Substitutions in a minibinder against a Treponema nucleotidyltransferase domain

The target is a polymerase beta nucleotidyltransferase domain-containing protein from Treponema.

Target sequence: MMAFGLTLKQEKIINEIFSKYSQIKKVVVYGSRAKGNFQEGSDIDLTIIEEEIPSSVLLELVNDFDDSLLPIKVDISIFSKLTNQDLIDHIKRVGQVFYQK

Starting binder: SPELIRILRKFLEGKKGEKDKTLESLKREYKKLLKDEGLSADADDSVDFPNIAVEFKFKYWDDN

Predicted starting complex, target first:
Amino acid sequence: MMAFGLTLKQEKIINEIFSKYSQIKKVVVYGSRAKGNFQEGSDIDLTIIEEEIPSSVLLELVNDFDDSLLPIKVDISIFSKLTNQDLIDHIKRVGQVFYQK
Amino acid sequence: SPELIRILRKFLEGKKGEKDKTLESLKREYKKLLKDEGLSADADDSVDFPNIAVEFKFKYWDDN
Repeated sequence: MMAFGLTLKQEKIINEIFSKYSQIKKVVVYGSRAKGNFQEGSDIDLTIIEEEIPSSVLLELVNDFDDSLLPIKVDISIFSKLTNQDLIDHIKRVGQVFYQK
Repeated sequence: SPELIRILRKFLEGKKGEKDKTLESLKREYKKLLKDEGLSADADDSVDFPNIAVEFKFKYWDDN
């Protein structure tokens, strides 16, 4: 079963990028790919659960995704720094573990 | 920096109707804005942009 509408290769690329960062241990997918109502070109929405992720690590991670050959956009955030309550509630309601070290 | 966060939020508010753009293209536009104003995004290229941009997308661009 392909996870969240990703090919196995795409999933492997994303997981390998996360695995480069020892600080990142758990990442949750939300949005349309977690709900199952995504379209073929939909972004993948990911949020990192660990609270103490240095800004330099997040910037490097974003650059790694930008430099990758993934055909979809990866939107990444730090869950503990989100302030929009509707988004927080959405993640709690539909979020699924995407990556866990 | 709180000041760069305020500038970013004001910039994004002007982009509410531009749903055909990506967060990456908005990041490039924001960095150009800062450079034109004599500010460096690298000086405060913290976690704030990804988090703020994702909340903007959820609020204004995504169907919830």

Every structure here, and every verdict on whether a substitution helps, hurts or leaves binding alone, is computed rather than measured.

1. We begin with P50Y, in the binder's third helix, and get a large predicted gain. The proline touched target L58; the tyrosine lies against target V62. Elsewhere, binder D44 gains a hydrogen bond to target S55, and binder S46 and E55 meet target L59 and L87, respectively. The ring probably covers this hydrophobic patch better, and removing proline may also help the helix. This variant becomes the working design.

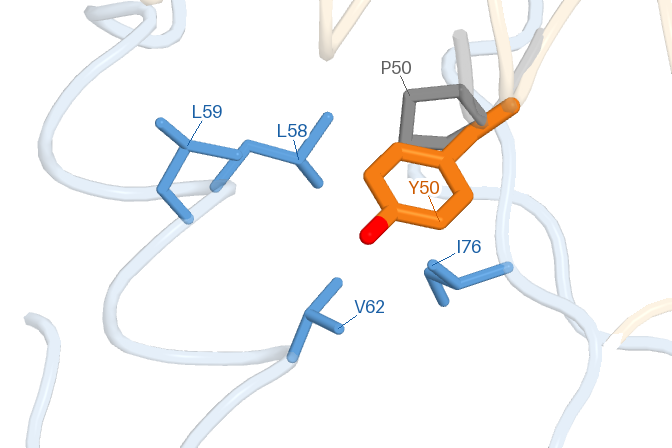
P50Y with target L58, L59, V62 and I76, showing the old side chain in gray, the new one in orange and target residues in blue. Each close-up shows one of several predicted models, with close polar atoms joined by dashes; only those that persist from model to model count as bonds in the text.

2. E24Q, in the second helix, is strongly disfavored by the calculation. The glutamate formed a salt bridge with target K73, whereas glutamine finds no lasting partner. The binder also shifts, taking its L23 off target D75 and bringing its D20 near the like-charged target D66. With so much moving, we cannot pin the loss on the salt bridge.

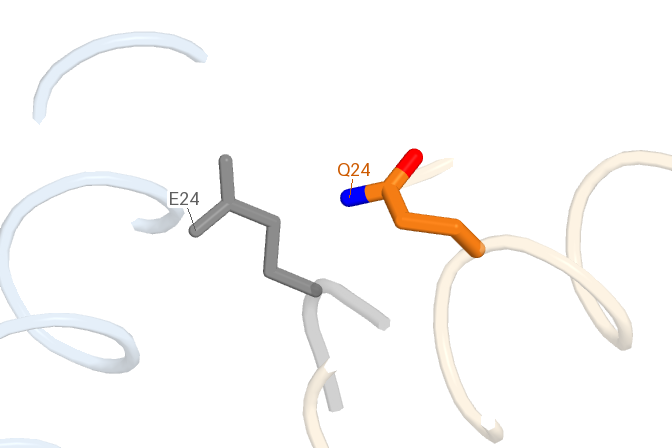
E24Q, with the old binder laid onto the new pose and no target residue near enough to draw.

3. V47Y, in the third helix, is predicted to weaken binding greatly. Valine sat among target S55, L58 and K81. Tyrosine keeps those neighbors, reaches target I78 and hydrogen bonds to the backbone of target I53. These added contacts do not explain the loss, though the ring may be too bulky to fit comfortably. We keep valine.

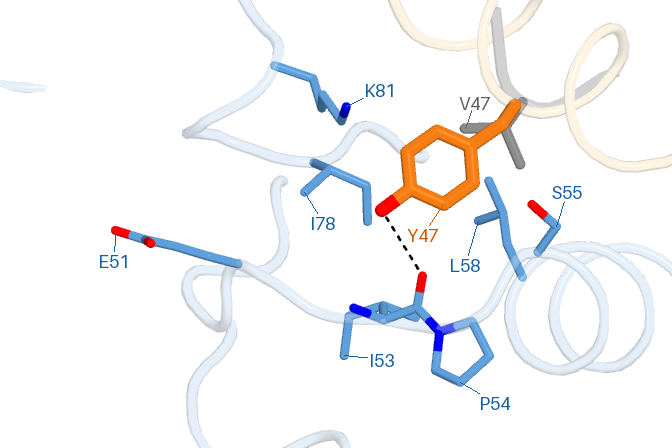
V47Y among target I53, S55, L58, I78 and K81.

4. Next comes V47T+N51E, a large predicted loss. Threonine hydrogen bonds to target S55 and trades target K81 for L59. At binder position 51, a helical turn along, glutamate retains asparagine's hydrogen bond to the target I78 backbone but leaves target S77 for L82. Partly burying more polar groups beside leucines may be costly, although we cannot separate the two substitutions.

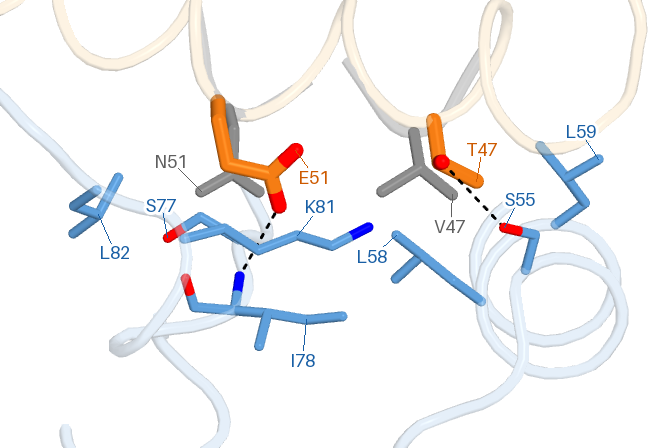
V47T+N51E beside target S55, L59, S77, I78, K81 and L82.

5. With L23P, predicted binding falls sharply. Leucine, in the second helix, rested against target D75; proline only grazes it, and binder V54 loses contact with target S77. Proline is shorter and restricts the backbone, and either property could unsettle this part of the interface. Leucine stays.

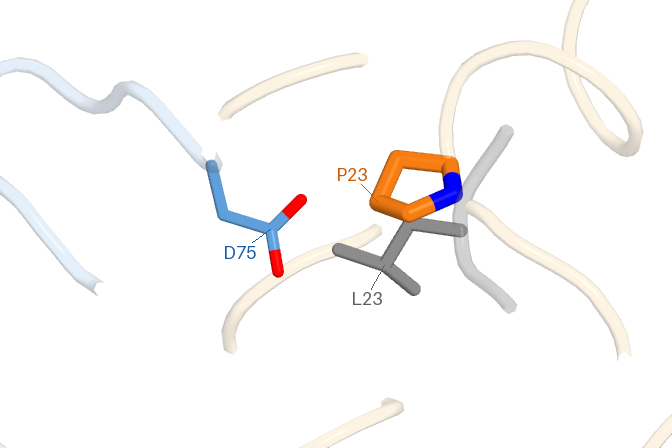
L23P next to target D75.

6. E24D+A43Q+D44S leaves predicted binding about the same. Aspartate preserves the salt bridge to target K73, though it lies near the acidic target D66. In the third helix, glutamine reaches target S56 and L59 where alanine made little contact, while serine gives up the hydrogen bond to target S55. The effects may cancel, or each may be small. The working design stands.

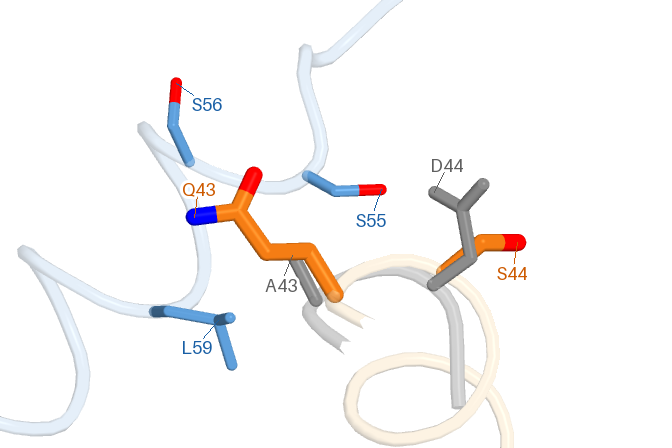
A43Q+D44S with target S55, S56 and L59.

7. The calculation strongly disfavors E24L+A43K+V54I. Previously, binder E24 paired with target K73, binder A43 skimmed target S55 and L59, and binder V54 leaned on target S77. The variant cannot be placed reliably on the target, so we have no new contacts to interpret and no single substitution to blame.

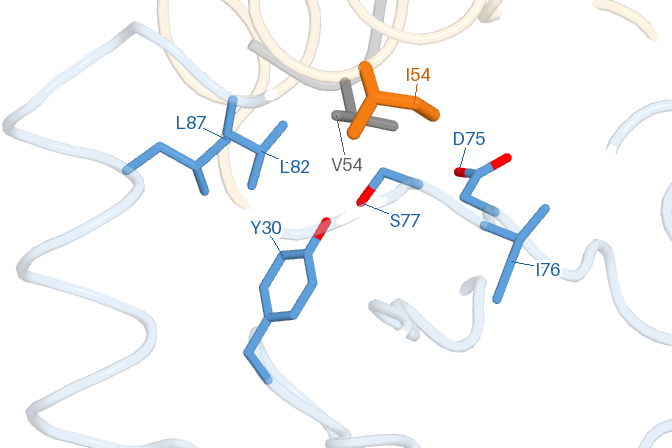
V54I with target Y30, D75, I76, S77, L82 and L87.

8. E24K+S46Q is predicted to strengthen binding. Binder position 24 gives up its salt bridge with target K73 and now lies against target D66, plausibly a good neighbor for a positive side chain. Glutamine keeps serine's contact with target L59, which binder Y50 now touches too. Either substitution could be responsible, but the old salt bridge is evidently dispensable here. Both enter the working design.

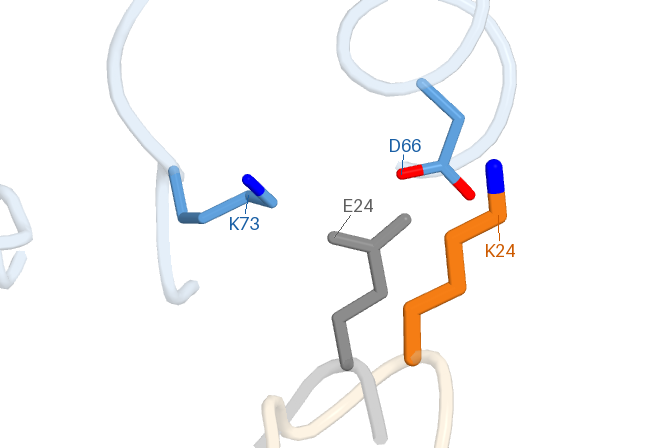
E24K with target D66 and K73.

9. Q46M+V47E+D63F gives a predicted loss. Methionine stays on target L59, and glutamate adds a hydrogen bond to target S55 and a salt bridge to target K81. In the binder's tail, phenylalanine loses aspartate's faint contact with target K35. Binder K27 also pairs with target D66, while binder N51 leaves target S77. Perhaps a charge beside target L58 costs more than the new bonds repay, but the cause is not isolated.

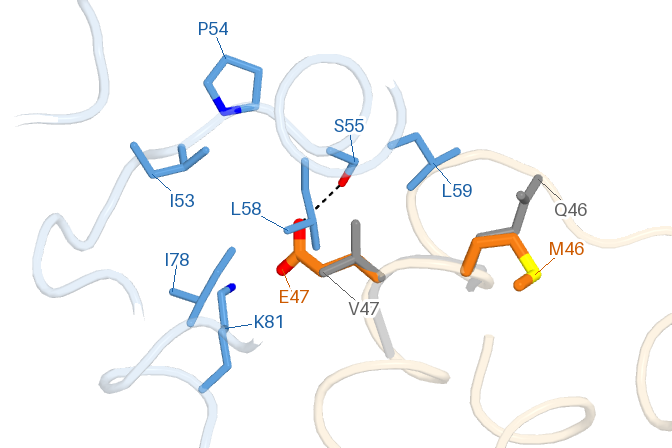
Q46M+V47E near target S55, L58, L59, I78 and K81.

10. For A43L+E55I+F58L, the predicted loss is large, and no dependable binding arrangement emerges. Consider what is removed from the third helix. Binder A43 hardly engaged the target, but binder E55 hydrogen bonded to the target loop at T83 and N84, and binder F58 lay against target D86, L87 and H90. Losing either set of interactions could matter.

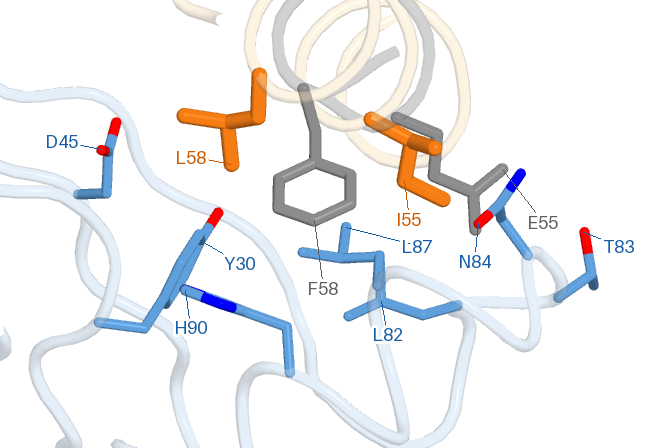
E55I+F58L laid onto the earlier design's pose, with target T83, N84, L87 and H90.

11. A43Q+N51Y+E55L is heavily disfavored by the calculation, and its placement is again uncertain. Binder N51 and E55 both bonded to the target backbone, at I78 and at T83 and N84, respectively. A leucine side chain cannot form such bonds, and tyrosine has a very different reach from asparagine. These look likelier causes than A43Q, which appeared in a neutral variant earlier.

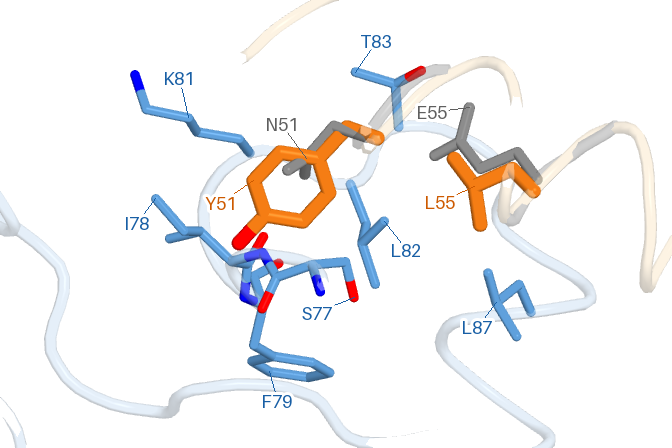
N51Y+E55L overlaid on the earlier design's pose, with target S77, I78, K81, L82 and T83.

12. K59E, late in the third helix, makes essentially no difference to predicted binding. Lysine had no regular partner; glutamate hydrogen bonds to target N84 but sits near the negative target D86. Binder E55 also loses a hydrogen bond to target T83. This looks like an even trade, and the variant is set aside.

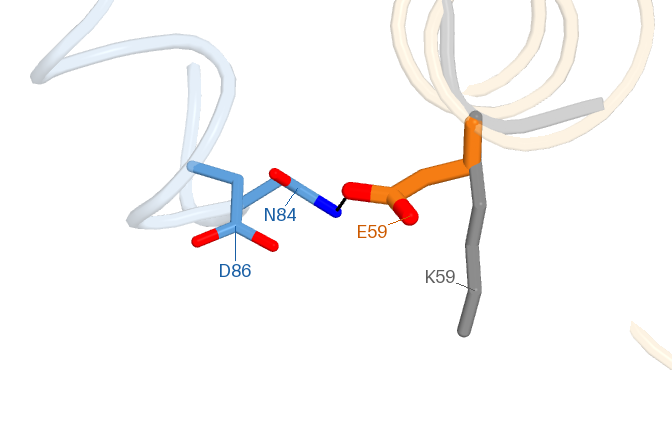
K59E beside target N84 and D86.

13. A43I+V47A+N51Q also comes out level in the calculation. Isoleucine spreads over target S55, S56 and L59, while the new alanine keeps target S55 but lets go of L58 and K81. Glutamine preserves the bond to the target I78 backbone, suggesting that a longer amide can do the same job. The working design is unchanged.

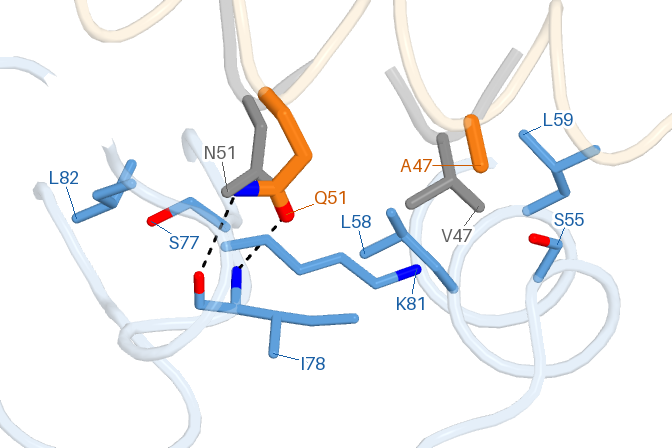
V47A+N51Q with target S55, L58, S77, I78 and K81.

14. E37K+K59E yields neither a predicted gain nor a loss. Binder position 37, in the second helix, has no persistent target contact with either charge. Binder E59 repeats its earlier trade, bonding to target N84 near D86 as binder E55 loses a bond to target T83. We do not adopt this variant.

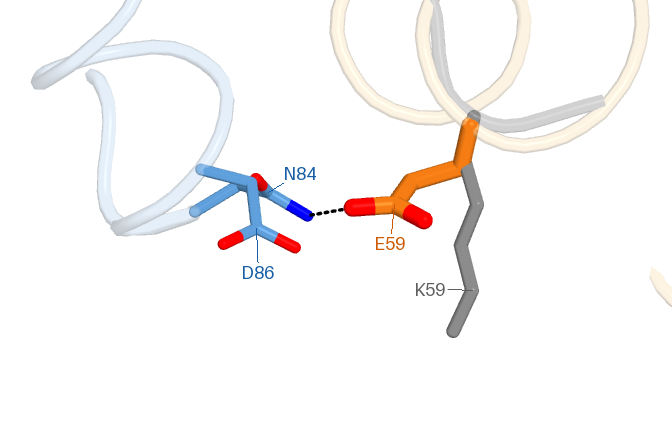
The K59E substitution of this pair, with target N84 and D86.

15. N51V+E55S+K57R is predicted to weaken binding severely, and the modelled complex is too uncertain to read. Valine cannot reproduce asparagine's side-chain bond to target I78, and serine is probably too short to reach target T83 and N84. Binder K57 formed salt bridges with target D43, D45 and D75; arginine keeps the charge but changes its shape. Any of these could contribute.

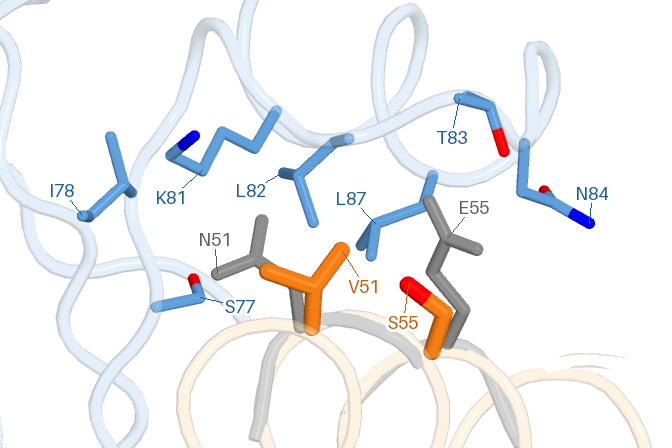
N51V+E55S laid onto the earlier design's pose, with target S77, I78, T83 and N84.

16. A43L+E55H brings another large predicted loss, with no trustworthy placement. Histidine probably cannot match the way glutamate's carboxylate accepts hydrogen bonds from the target backbone at T83 and N84. Every variant replacing binder E55 has fared this way, which implicates that residue, although it has never been changed alone.

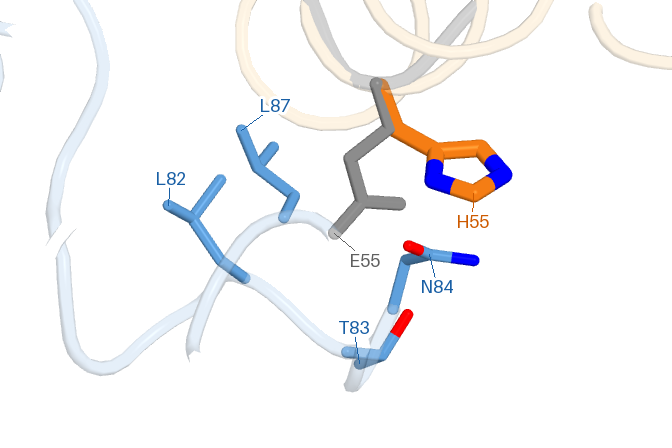
E55H with target L82, T83, N84 and L87.

17. F58L on its own is strongly disfavored by the calculation. Phenylalanine covered target D86, L87 and H90, whereas leucine holds no consistent contact. Hydrophobicity alone seems insufficient: this target helix probably needs the reach and flat face of the ring. Phenylalanine stays.

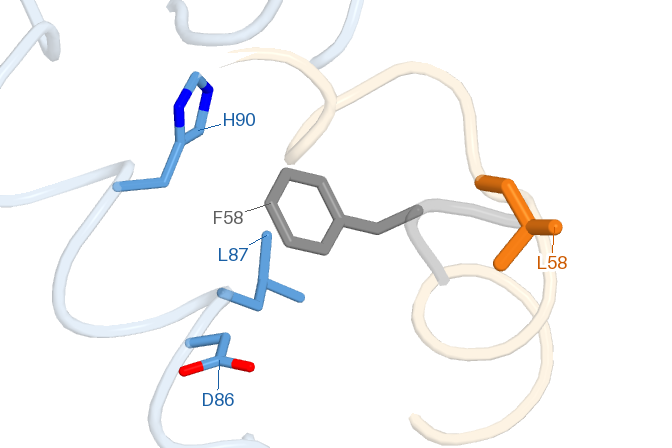
F58L with target D86, L87 and H90.

18. F58R+D62F produces a large predicted loss as well. Arginine reaches target L87 and hydrogen bonds to target H90, but no longer lies against D86. In the tail, phenylalanine removes an acid near target D45 yet finds no partner, and binder K57 loses its salt bridge to that same residue. The previous variant makes the missing ring at position 58 a likely contributor.

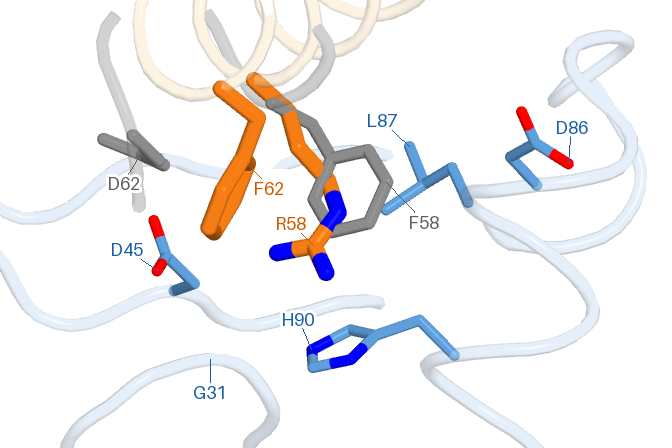
F58R+D62F with target D45, D86, L87 and H90.

19. L23I+V47A+K59E is favored by the calculation. Isoleucine keeps leucine's contact with target D75, which binder K57 now also presses against. Alanine retains only target S55, and glutamate bonds to target N84. Meanwhile, binder N51 leaves target S77, and binder E55 keeps only its backbone bond at target T83. These contacts do not readily explain the gain. V47A and K59E appeared in neutral variants, so L23I or the combination may be responsible. All three are carried forward.

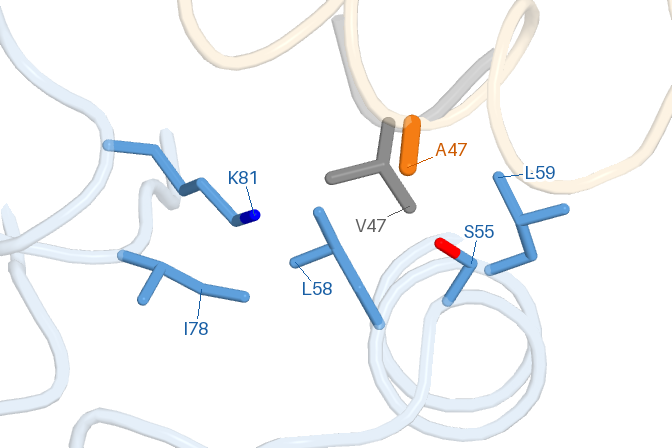
V47A with target S55, L58, L59, I78 and K81.

The best design overall is therefore L23I+E24K+S46Q+V47A+P50Y+K59E, a large predicted gain over the start, with a confidently modelled interface.

Final binder: SPELIRILRKFLEGKKGEKDKTIKSLKREYKKLLKDEGLSADADDQADFYNIAVEFKFEYWDDN

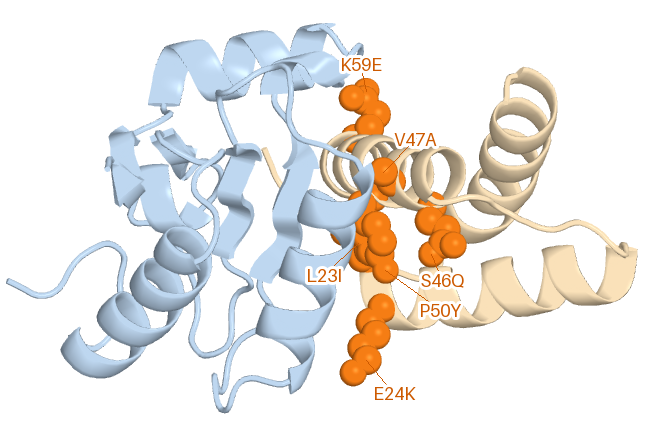
The whole final complex, with the target in pale blue, the binder in pale orange and side chains that differ from the start as orange spheres.

So what does this target want? The predictions favor an interface carried by the binder's third helix, with aromatic rings at two positions: Y50 against target L59 and V62, and F58 against target D86, L87 and H90. Between them, they favor keeping an amide at binder position 51 for the target I78 backbone, valine at 54 against target S77, glutamate at 55 for the target T83 and N84 backbone, and lysine at 57 for the acidic cluster of target D43, D45 and D75. The evidence for those four comes only from combined substitutions.

Around that core, the predictions favor leucine or isoleucine at binder position 23, a small nonpolar residue at 47, and lysine at 24 together with glutamine at 46. Binder positions 37 and 59 appear to tolerate either charge. The calculation argues against proline at 23, glutamine at 24, tyrosine and possibly polar residues at 47, and giving up either the carboxylate at 55 or the ring at 58.